A binder for this site on the Chitinivorax anti-anti-sigma factor faces a mixed chemical problem: it must cover aromatic and aliphatic side chains on a largely helical surface while accommodating the lysine, arginines and glutamates among them. The binder here is an antibody Fv. Every structure is modelled, and every verdict on binding comes from computation rather than measurement.

Target sequence: MQIRTERSDRKMKLILAGYFTFDAYREFKNQYTPLLESGDFSELEIDLGQVEYLDSSALGMLLLLRERMDNKPVVLSNAQGTVKQVLEVANFHHLFTMR

Starting design: VH: EVQLVQSGAEVKKPGASVKVSCKASGYNILLYSTYWVRQAPGQGLEWIGEIAALIGFTNFNEKFKSRATLTVDTSTSTAYLELSSLRSEDTAVYYCARDGLVDYWGQGTLVTVSS VL: DIQMTQSPSSLSASVGDRVTITCKASQNIYQVLAWFQQKPGKAPKGLIRSASKLVSGVPSRFSGSGSGTDFTLTISSLQPEDFATYYCQQSLYDPITFGQGTKVEIK

A model of the two together, with the target as the first chain:
Amino acid sequence: MQIRTERSDRKMKLILAGYFTFDAYREFKNQYTPLLESGDFSELEIDLGQVEYLDSSALGMLLLLRERMDNKPVVLSNAQGTVKQVLEVANFHHLFTMR
Amino acid sequence: EVQLVQSGAEVKKPGASVKVSCKASGYNILLYSTYWVRQAPGQGLEWIGEIAALIGFTNFNEKFKSRATLTVDTSTSTAYLELSSLRSEDTAVYYCARDGLVDYWGQGTLVTVSS
Amino acid sequence: DIQMTQSPSSLSASVGDRVTITCKASQNIYQVLAWFQQKPGKAPKGLIRSASKLVSGVPSRFSGSGSGTDFTLTISSLQPEDFATYYCQQSLYDPITFGQGTKVEIK
């Protein structure tokens, strides 16, 4: 899985591409940890538009990230096809802002 | 309130194994990583590994990877460190801690390895 | 492995002194650095997270600064209860590593 970081003002964005699965956990945590530790942001967006597949481990990783956000919003954006359906079945629209 | 309560001191012979428990209360143990750290007498702190039980992820300092096992029993909210093939150099206080909040450490478990 | 090097390894100071402890990472760790205080026979206690964020309940005389590779813990007015060993820790890259510690003694 590939990860790009973008910053716009106080909003941080991680752009994920490829397979969001168990093997991606360390890289995903390493990419978001500096953003969380920066201390001067209002939300974190996870752009799923280029994610081809995600599994139950990816759902768990997003839940772990949410616990680290200290009540700041986590946005899941641009989910497509089966990725979007998996997130909806898991009721993630109750836990995350989805657009 | 968040608490981490560890099992009591242990005395072991070289070649034995030890299993240290860390009972978490005040939070859901699945939603946080549990870290394990040790401190030999008069020495600094050394990270052993971590477990994120929700996703079945374990990660180890390479130094311990062949001898250490991390588990979580969610029904008892308890994390475990098992260290095998003990040597005298493994004599240390073993700590568990919660990831994400630096305030939450167990009280420590002294493991003494002597012949 | 990321080496965390603290300076000094020990120091002696009087009550009321300003004390500075430095920590250098062998590579960029951004702000992913914590400071801990440890008194003899006790578990470490967190003081600073994210390089500069004071942990709840920690006295305001403690402060942290830095990013990248160079970090500083400052005690603005040393108190008798500040006799302890202080450790920095990086937690960005595996293995998580600690500085060797700085022992602060009150004169």

Numbering is sequential along each chain and follows no antibody scheme. Binder residues are marked heavy or light, and unmarked residues belong to the target. Each design is built on and compared with the best so far, called the reference.

In the starting design, heavy Leu54, heavy Ile55 and heavy Phe57 of CDR-H2 cover a patch that includes target Phe22, Tyr25, Gly60 and Leu64. Heavy Glu50, heavy Asp99 and light Asp94 pair with basic residues, while the light chain also rests against Thr33, Pro34 and Glu37.

Should heavy p.Leu54Val be adopted, the target is predicted to be held more weakly. The leucine lies against Gly60, Leu63 and Leu64, whereas the valine design yields no reliable pose. Valine is shorter and branches closer to the backbone, so it probably cannot reach across this nonpolar surface.

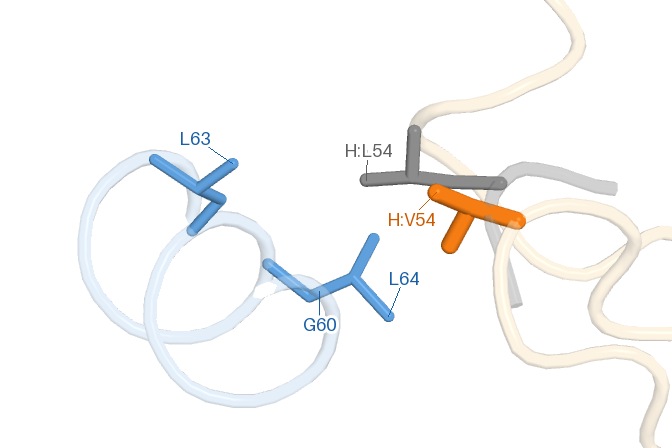
Heavy p.Leu54Val beside Gly60, Leu63 and Leu64, with the old side chain in gray, the new one in orange and target residues in blue. In every panel, a dashed line is a polar contact in that particular model; the text follows the consensus of the predictions, so the two can differ.

Once heavy p.Asn59Leu/p.Asp99Asn is in the sequence, predicted affinity is lower. Heavy Asn59 only grazes Arg26, but heavy Asp99 in CDR-H3 forms salt bridges with Lys29 and Arg68. The new design cannot be placed with confidence. Loss of the negative charge is a plausible cause, although the swaps are not tested separately.

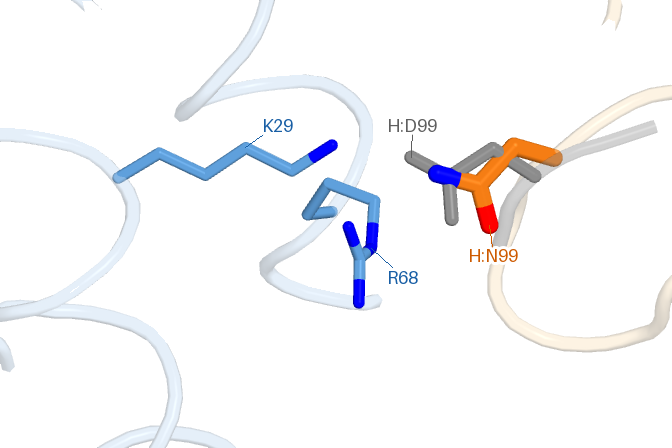
Heavy p.Asp99Asn laid onto the reference pose, with Lys29 and Arg68.

Evaluated in the model, light p.Leu92Tyr neither clearly helps nor hurts binding. The CDR-L3 leucine touches Asn30, Thr33 and Pro34, while tyrosine concentrates on Asn30 and adds a backbone hydrogen bond there. The heavy chain gains hydrogen bonds to Tyr25 but loses some CDR-H2 packing. These changes may cancel, and the leucine stays.

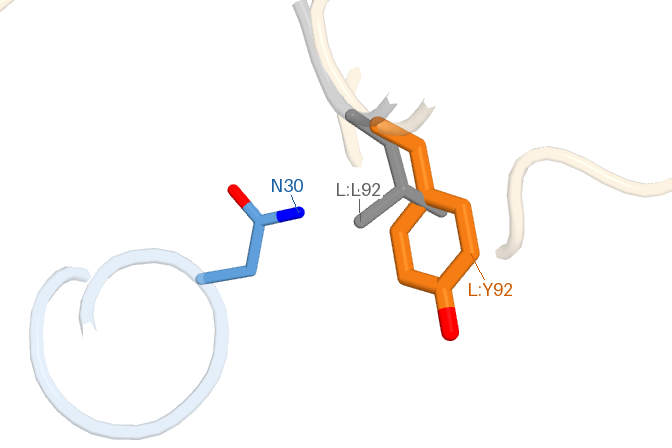
Light p.Leu92Tyr beside Asn30, with the old binder laid onto the new pose.

Applied to this binder, light p.Ser50Lys is predicted to be detrimental to binding. The CDR-L2 serine sits against Glu37 and hydrogen-bonds to it. Lysine could in principle pair with that glutamate, yet no dependable pose emerges, suggesting that a long side chain fits poorly where a small hydroxyl already reaches.

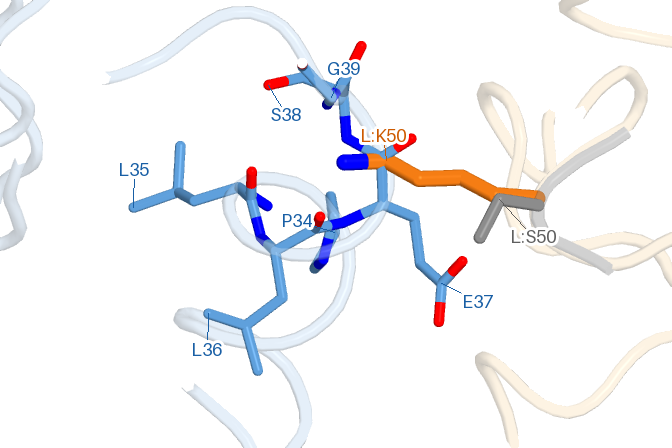
Light p.Ser50Lys laid onto the reference pose, along the target stretch from Pro34 to Gly39.

Should heavy p.Asp99Glu be adopted, the target is expected to be held far more tightly. The salt bridges to Lys29 and Arg68 persist, while heavy Tyr32 gains packing against Glu67 and heavy Leu101 against Asp70. The extra methylene may let the carboxylate reach its partners while neighbouring residues settle closer to the target. This design becomes the reference.

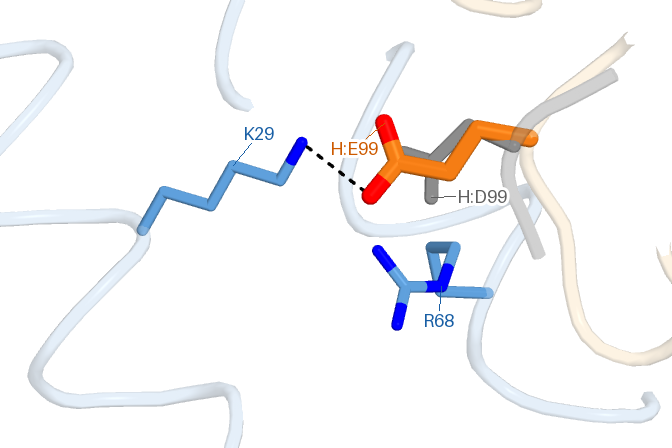
Heavy p.Asp99Glu with Lys29 and Arg68.

Once heavy p.Gly100Glu is in place, computed affinity is far lower. The glycine makes only glancing contact with Arg68, and glutamate does little more with Lys29 and Thr33. The binder shifts, separating heavy Tyr32 from Glu67 and heavy Leu54 from Gly60. New hydrogen bonds from heavy Ser33 apparently do not compensate.

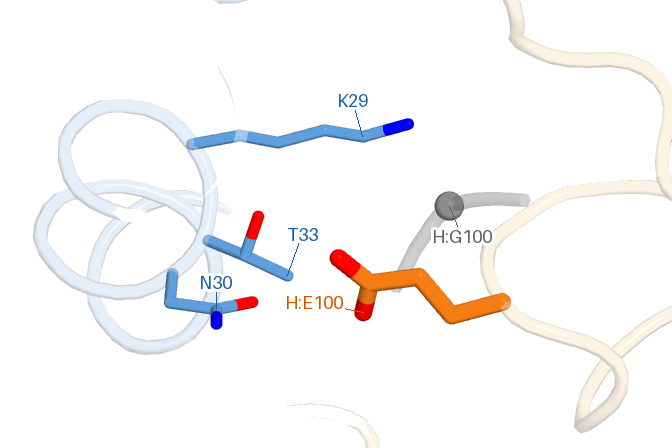
Heavy p.Gly100Glu near Lys29, Asn30 and Thr33, with the old binder laid onto the new pose.

When evaluated, heavy p.Gly100Ser hurts predicted binding. Serine finds no lasting partner on the target, and adjacent heavy Leu101 loses Asp70. Since both a small neutral side chain and a larger charged one fall short, this loop position may need the compactness or backbone freedom of glycine.

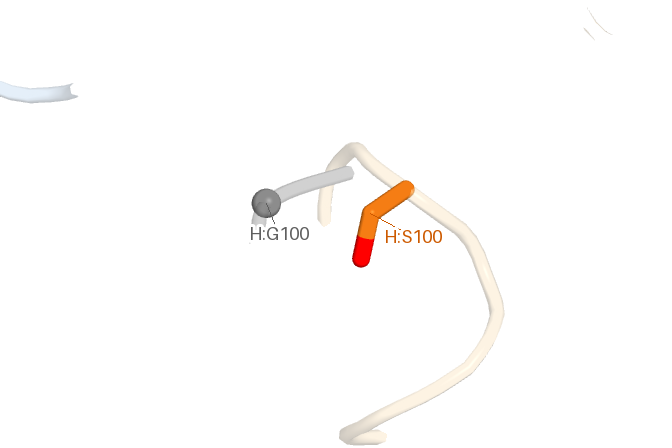
Heavy p.Gly100Ser, with the old binder laid onto the new pose.

Applied to the reference, light p.Tyr93Lys is predicted to be strongly detrimental. The tyrosine only brushes Asn30, and lysine makes no stable contact. The pose nevertheless moves, drawing heavy Tyr32 from Glu67 to Arg68 and heavy Leu54 off Gly60. The local contacts do not explain so large an effect.

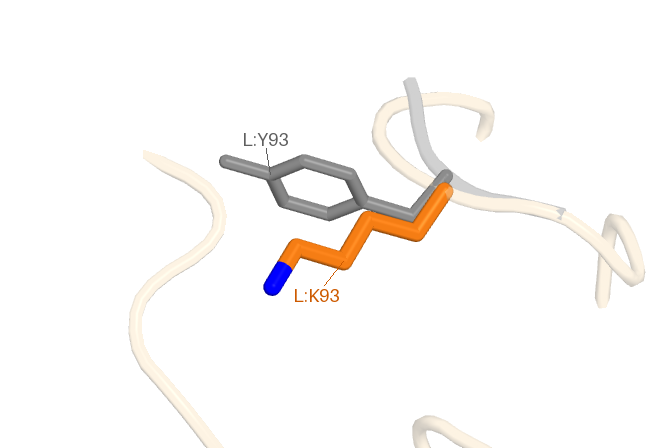
Light p.Tyr93Lys, with the old binder laid onto the new pose.

Should heavy p.Ile55Thr be adopted, the modelled hold on the target is far weaker. Isoleucine nestles among Tyr25, Ser57, Gly60, Met61 and Leu64, and the threonine design has no convincing placement. Threonine keeps the branched shape but is smaller and carries a hydroxyl, probably leaving this mostly nonpolar site underfilled.

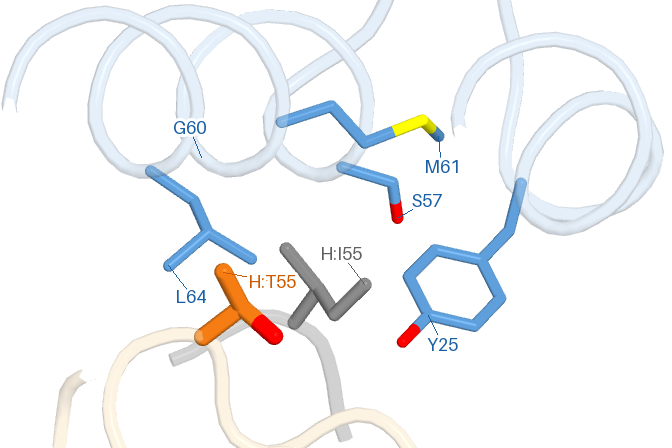
Heavy p.Ile55Thr among Tyr25, Ser57, Gly60, Met61 and Leu64.

Once heavy p.Ile55Gln is in the sequence, expected affinity is far lower. Glutamine offers more length than threonine, but again no trustworthy pose replaces the isoleucine packing. Taken together, these swaps suggest that the site needs hydrophobic bulk, for which reach alone is no substitute.

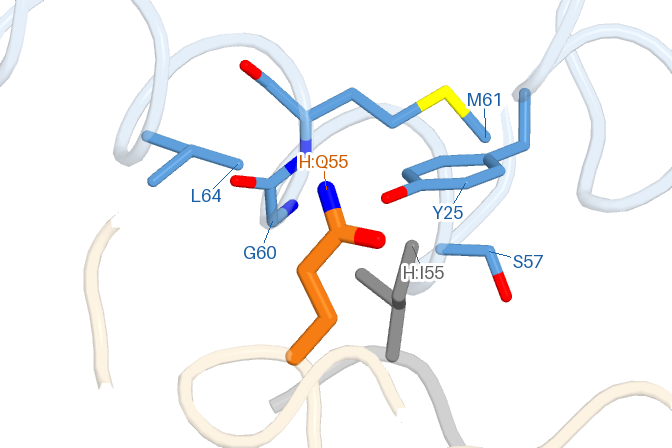
Heavy p.Ile55Gln among Tyr25, Ser57, Gly60, Met61 and Leu64.

On evaluation, heavy p.Phe57Trp leaves predicted binding about the same. Phenylalanine lies against Phe22, Tyr25 and Arg26, and tryptophan keeps the aromatic partners but not the arginine. The larger ring seems to be tolerated without adding anything, and it is not carried forward.

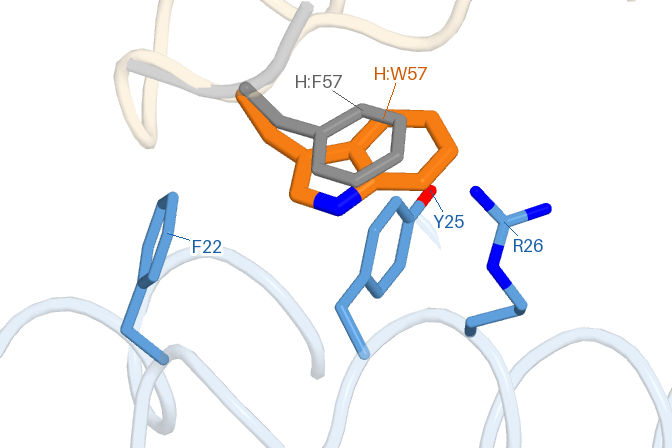
Heavy p.Phe57Trp with Phe22, Tyr25 and Arg26.

Applied together, heavy p.Gly56Ser/light p.Val32Tyr are predicted to be highly detrimental to binding. Heavy Gly56 lies at the fringe of Phe22, and light Val32 fits against Thr33 and Glu37. The new complex cannot be modelled reliably. Serine may strain the CDR-H2 loop or tyrosine may crowd the target helix, but their effects cannot be separated.

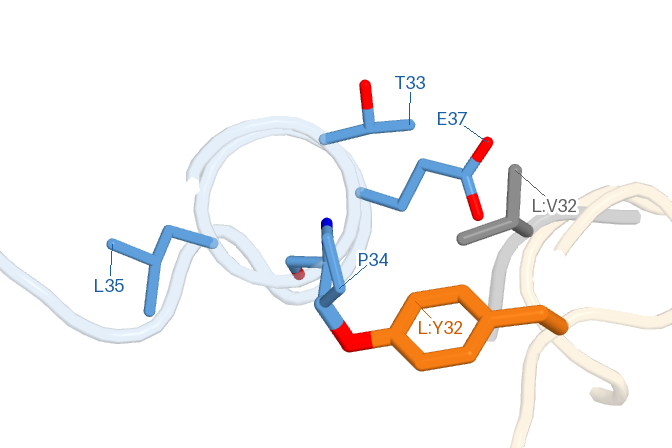
Light p.Val32Tyr with Thr33, Pro34, Leu35 and Glu37.

Should heavy p.Tyr32Arg/p.Phe57Tyr be adopted, the target is predicted to be held more tightly. Heavy Tyr32 in CDR-H1 touches and hydrogen-bonds to Glu67, whereas arginine lies along Glu67 and Arg68, close to the latter's like charge. Heavy Tyr57 keeps the ring contacts with Phe22 and Tyr25, and heavy Leu101 loses Asp70. These mixed changes do not clearly explain the gain, and neither swap can be credited alone. Both enter the reference.

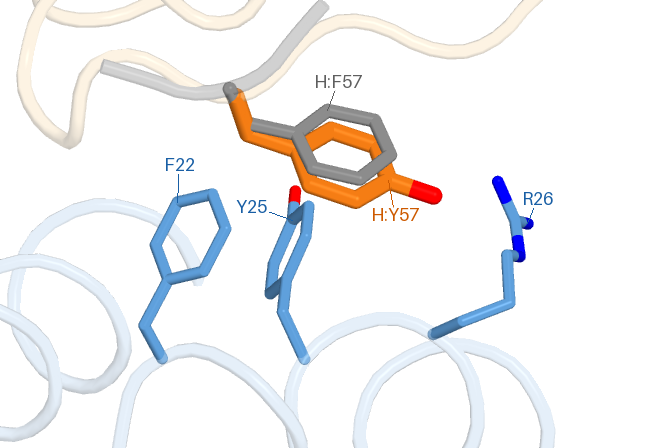
Heavy p.Phe57Tyr with Phe22, Tyr25 and Arg26.

Once light p.Leu92Pro is introduced, modelled affinity is lower. Leucine covers Thr33 and Pro34, but proline retains only Pro34. Packing is also lost between light Val32 and Thr33, and between light Ser50 and Glu37. Because tyrosine is tolerated here in the starting design, proline's short reach or constrained backbone is the likely problem.

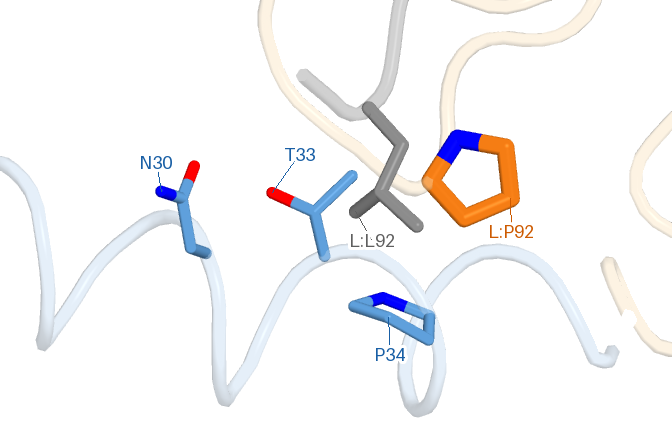
Light p.Leu92Pro with Asn30, Thr33 and Pro34.

Evaluated against the reference, light p.Val55Ile neither helps nor hurts predicted binding appreciably. Neither side chain keeps a contact with the target, so a conservative swap at this CDR-L2 position presumably has little to act on. The valine is retained.

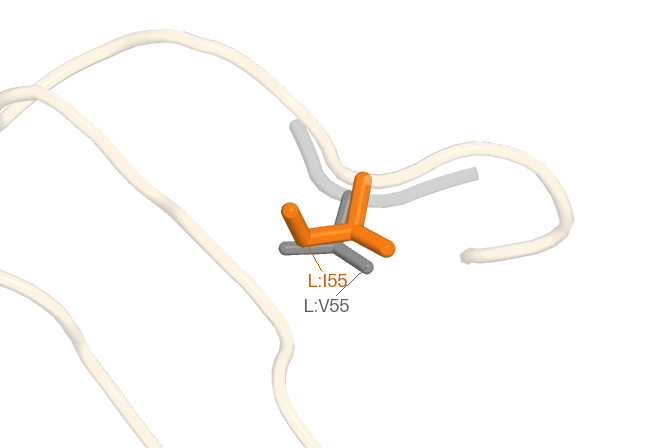
Light p.Val55Ile, with no target residue near enough to draw.

Applied as a set, heavy p.Ser33Asn/light p.Gln31Glu/light p.Asp94Ser are predicted to be beneficial for binding. Heavy Ser33 only skims Tyr25 and Lys29, whereas asparagine hydrogen-bonds to Tyr25, and heavy Ala52 now meets the same residue. Light Glu31 stays peripheral near Glu37 and Ser38, light Ser94 gives up the salt bridge to Arg26, and heavy Arg32 loses its packing against Glu67. Closer engagement of Tyr25 may outweigh these losses, although no swap is isolated. All three are carried forward.

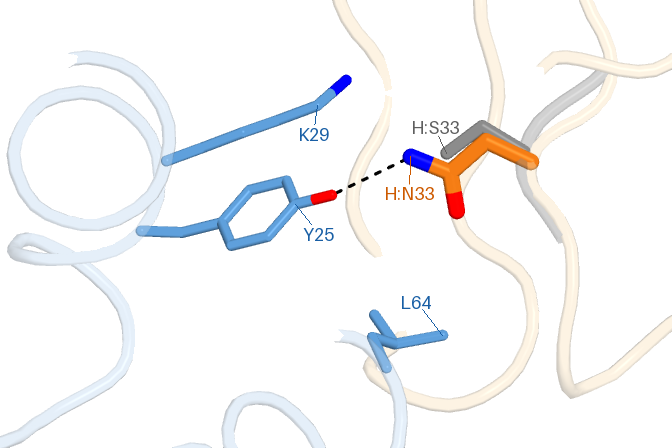
Heavy p.Ser33Asn with Tyr25, Lys29 and Leu64.

Should heavy p.Leu54Phe/light p.Tyr30Trp/light p.Leu33Phe be adopted, the target is expected to be held more weakly. Heavy Phe54 keeps Gly60 and Leu63 but loses Leu64. Light Trp30 rests on Pro34 as the tyrosine does, and light Phe33 just reaches Glu37, where the leucine has no regular contact. Gains elsewhere, including a hydrogen bond from light Lys53 to the Glu37 backbone, do not rescue the design. A poorer fit at heavy position 54 would agree with the valine result, but the light swaps may also contribute.

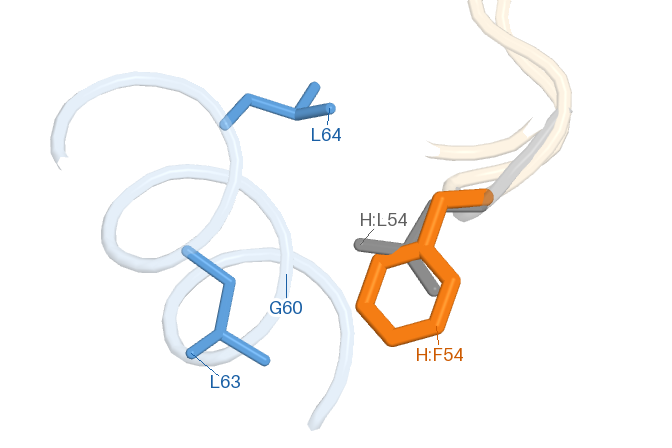
Heavy p.Leu54Phe with Gly60, Leu63 and Leu64.

Once light p.Val32Tyr/p.Ser50Asp/p.Lys53Asn is in the sequence, predicted affinity is far lower. In the reference, light Val32 and light Ser50 both engage Glu37, with light Lys53 at its edge. The new design gives no credible pose. It replaces a hydrogen-bond partner of Glu37 with a like charge, removes a nearby positive charge and adds a bulky ring, any of which could be responsible.

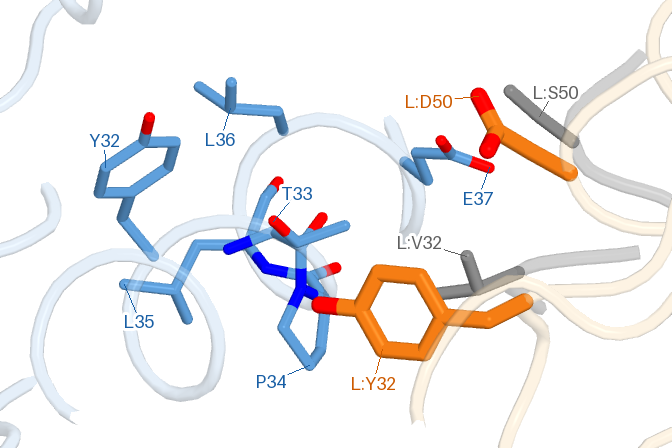
Light p.Val32Tyr/p.Ser50Asp laid onto the reference pose, along the target stretch from Tyr32 to Glu37.

The best design overall combines heavy p.Tyr32Arg/p.Ser33Asn/p.Phe57Tyr/p.Asp99Glu with light p.Gln31Glu/p.Asp94Ser. It is predicted to bind far better than the starting design, and its interface is modelled with confidence.

Final design: VH: EVQLVQSGAEVKKPGASVKVSCKASGYNILLRNTYWVRQAPGQGLEWIGEIAALIGYTNFNEKFKSRATLTVDTSTSTAYLELSSLRSEDTAVYYCAREGLVDYWGQGTLVTVSS VL: DIQMTQSPSSLSASVGDRVTITCKASQNIYEVLAWFQQKPGKAPKGLIRSASKLVSGVPSRFSGSGSGTDFTLTISSLQPEDFATYYCQQSLYSPITFGQGTKVEIK

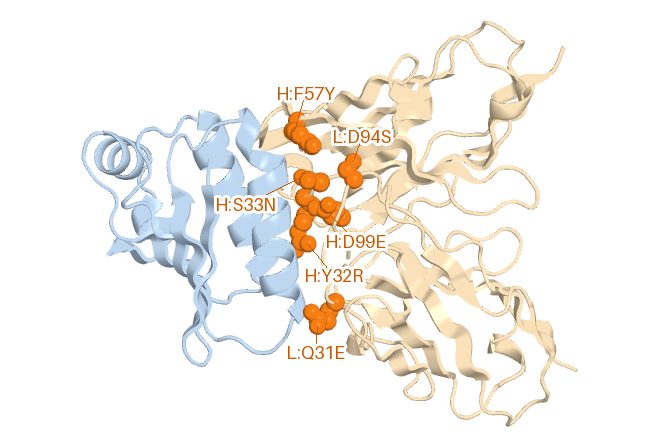
The whole final complex, with the target in pale blue, the binder in pale orange and side chains that differ from the start as orange spheres.

For this target, the predictions favor a hydrophobic CDR-H2 supported by well-placed acidic residues. Heavy Leu54 and heavy Ile55 supply aliphatic bulk around Gly60 and Leu64, and heavy position 57 takes an aromatic ring against Phe22 and Tyr25. Glutamate at heavy position 99, bridging Lys29 and Arg68, gives the only gain traceable to a single swap, and heavy Glu50 also pairs with Lys29. Hydrogen bonds surround this core in the final model: heavy Asn33 to Tyr25, heavy Tyr57 and heavy Asn59 to Arg26, and heavy Arg32 to the Glu67 backbone.

On the light chain, the predictions favor compact residues facing Glu37, namely light Val32 and light Ser50, with light Tyr30 and light Leu92 covering Pro34. They argue against polar residues at heavy position 55, a shorter side chain at heavy position 54, replacement of heavy Gly100, lysine at light position 50 or 93, and proline at light position 92. Less certainly, because the evidence comes from combined swaps, they also disfavor neutralizing heavy position 99 and crowding Glu37 with a ring at light position 32 or an acid at light position 50.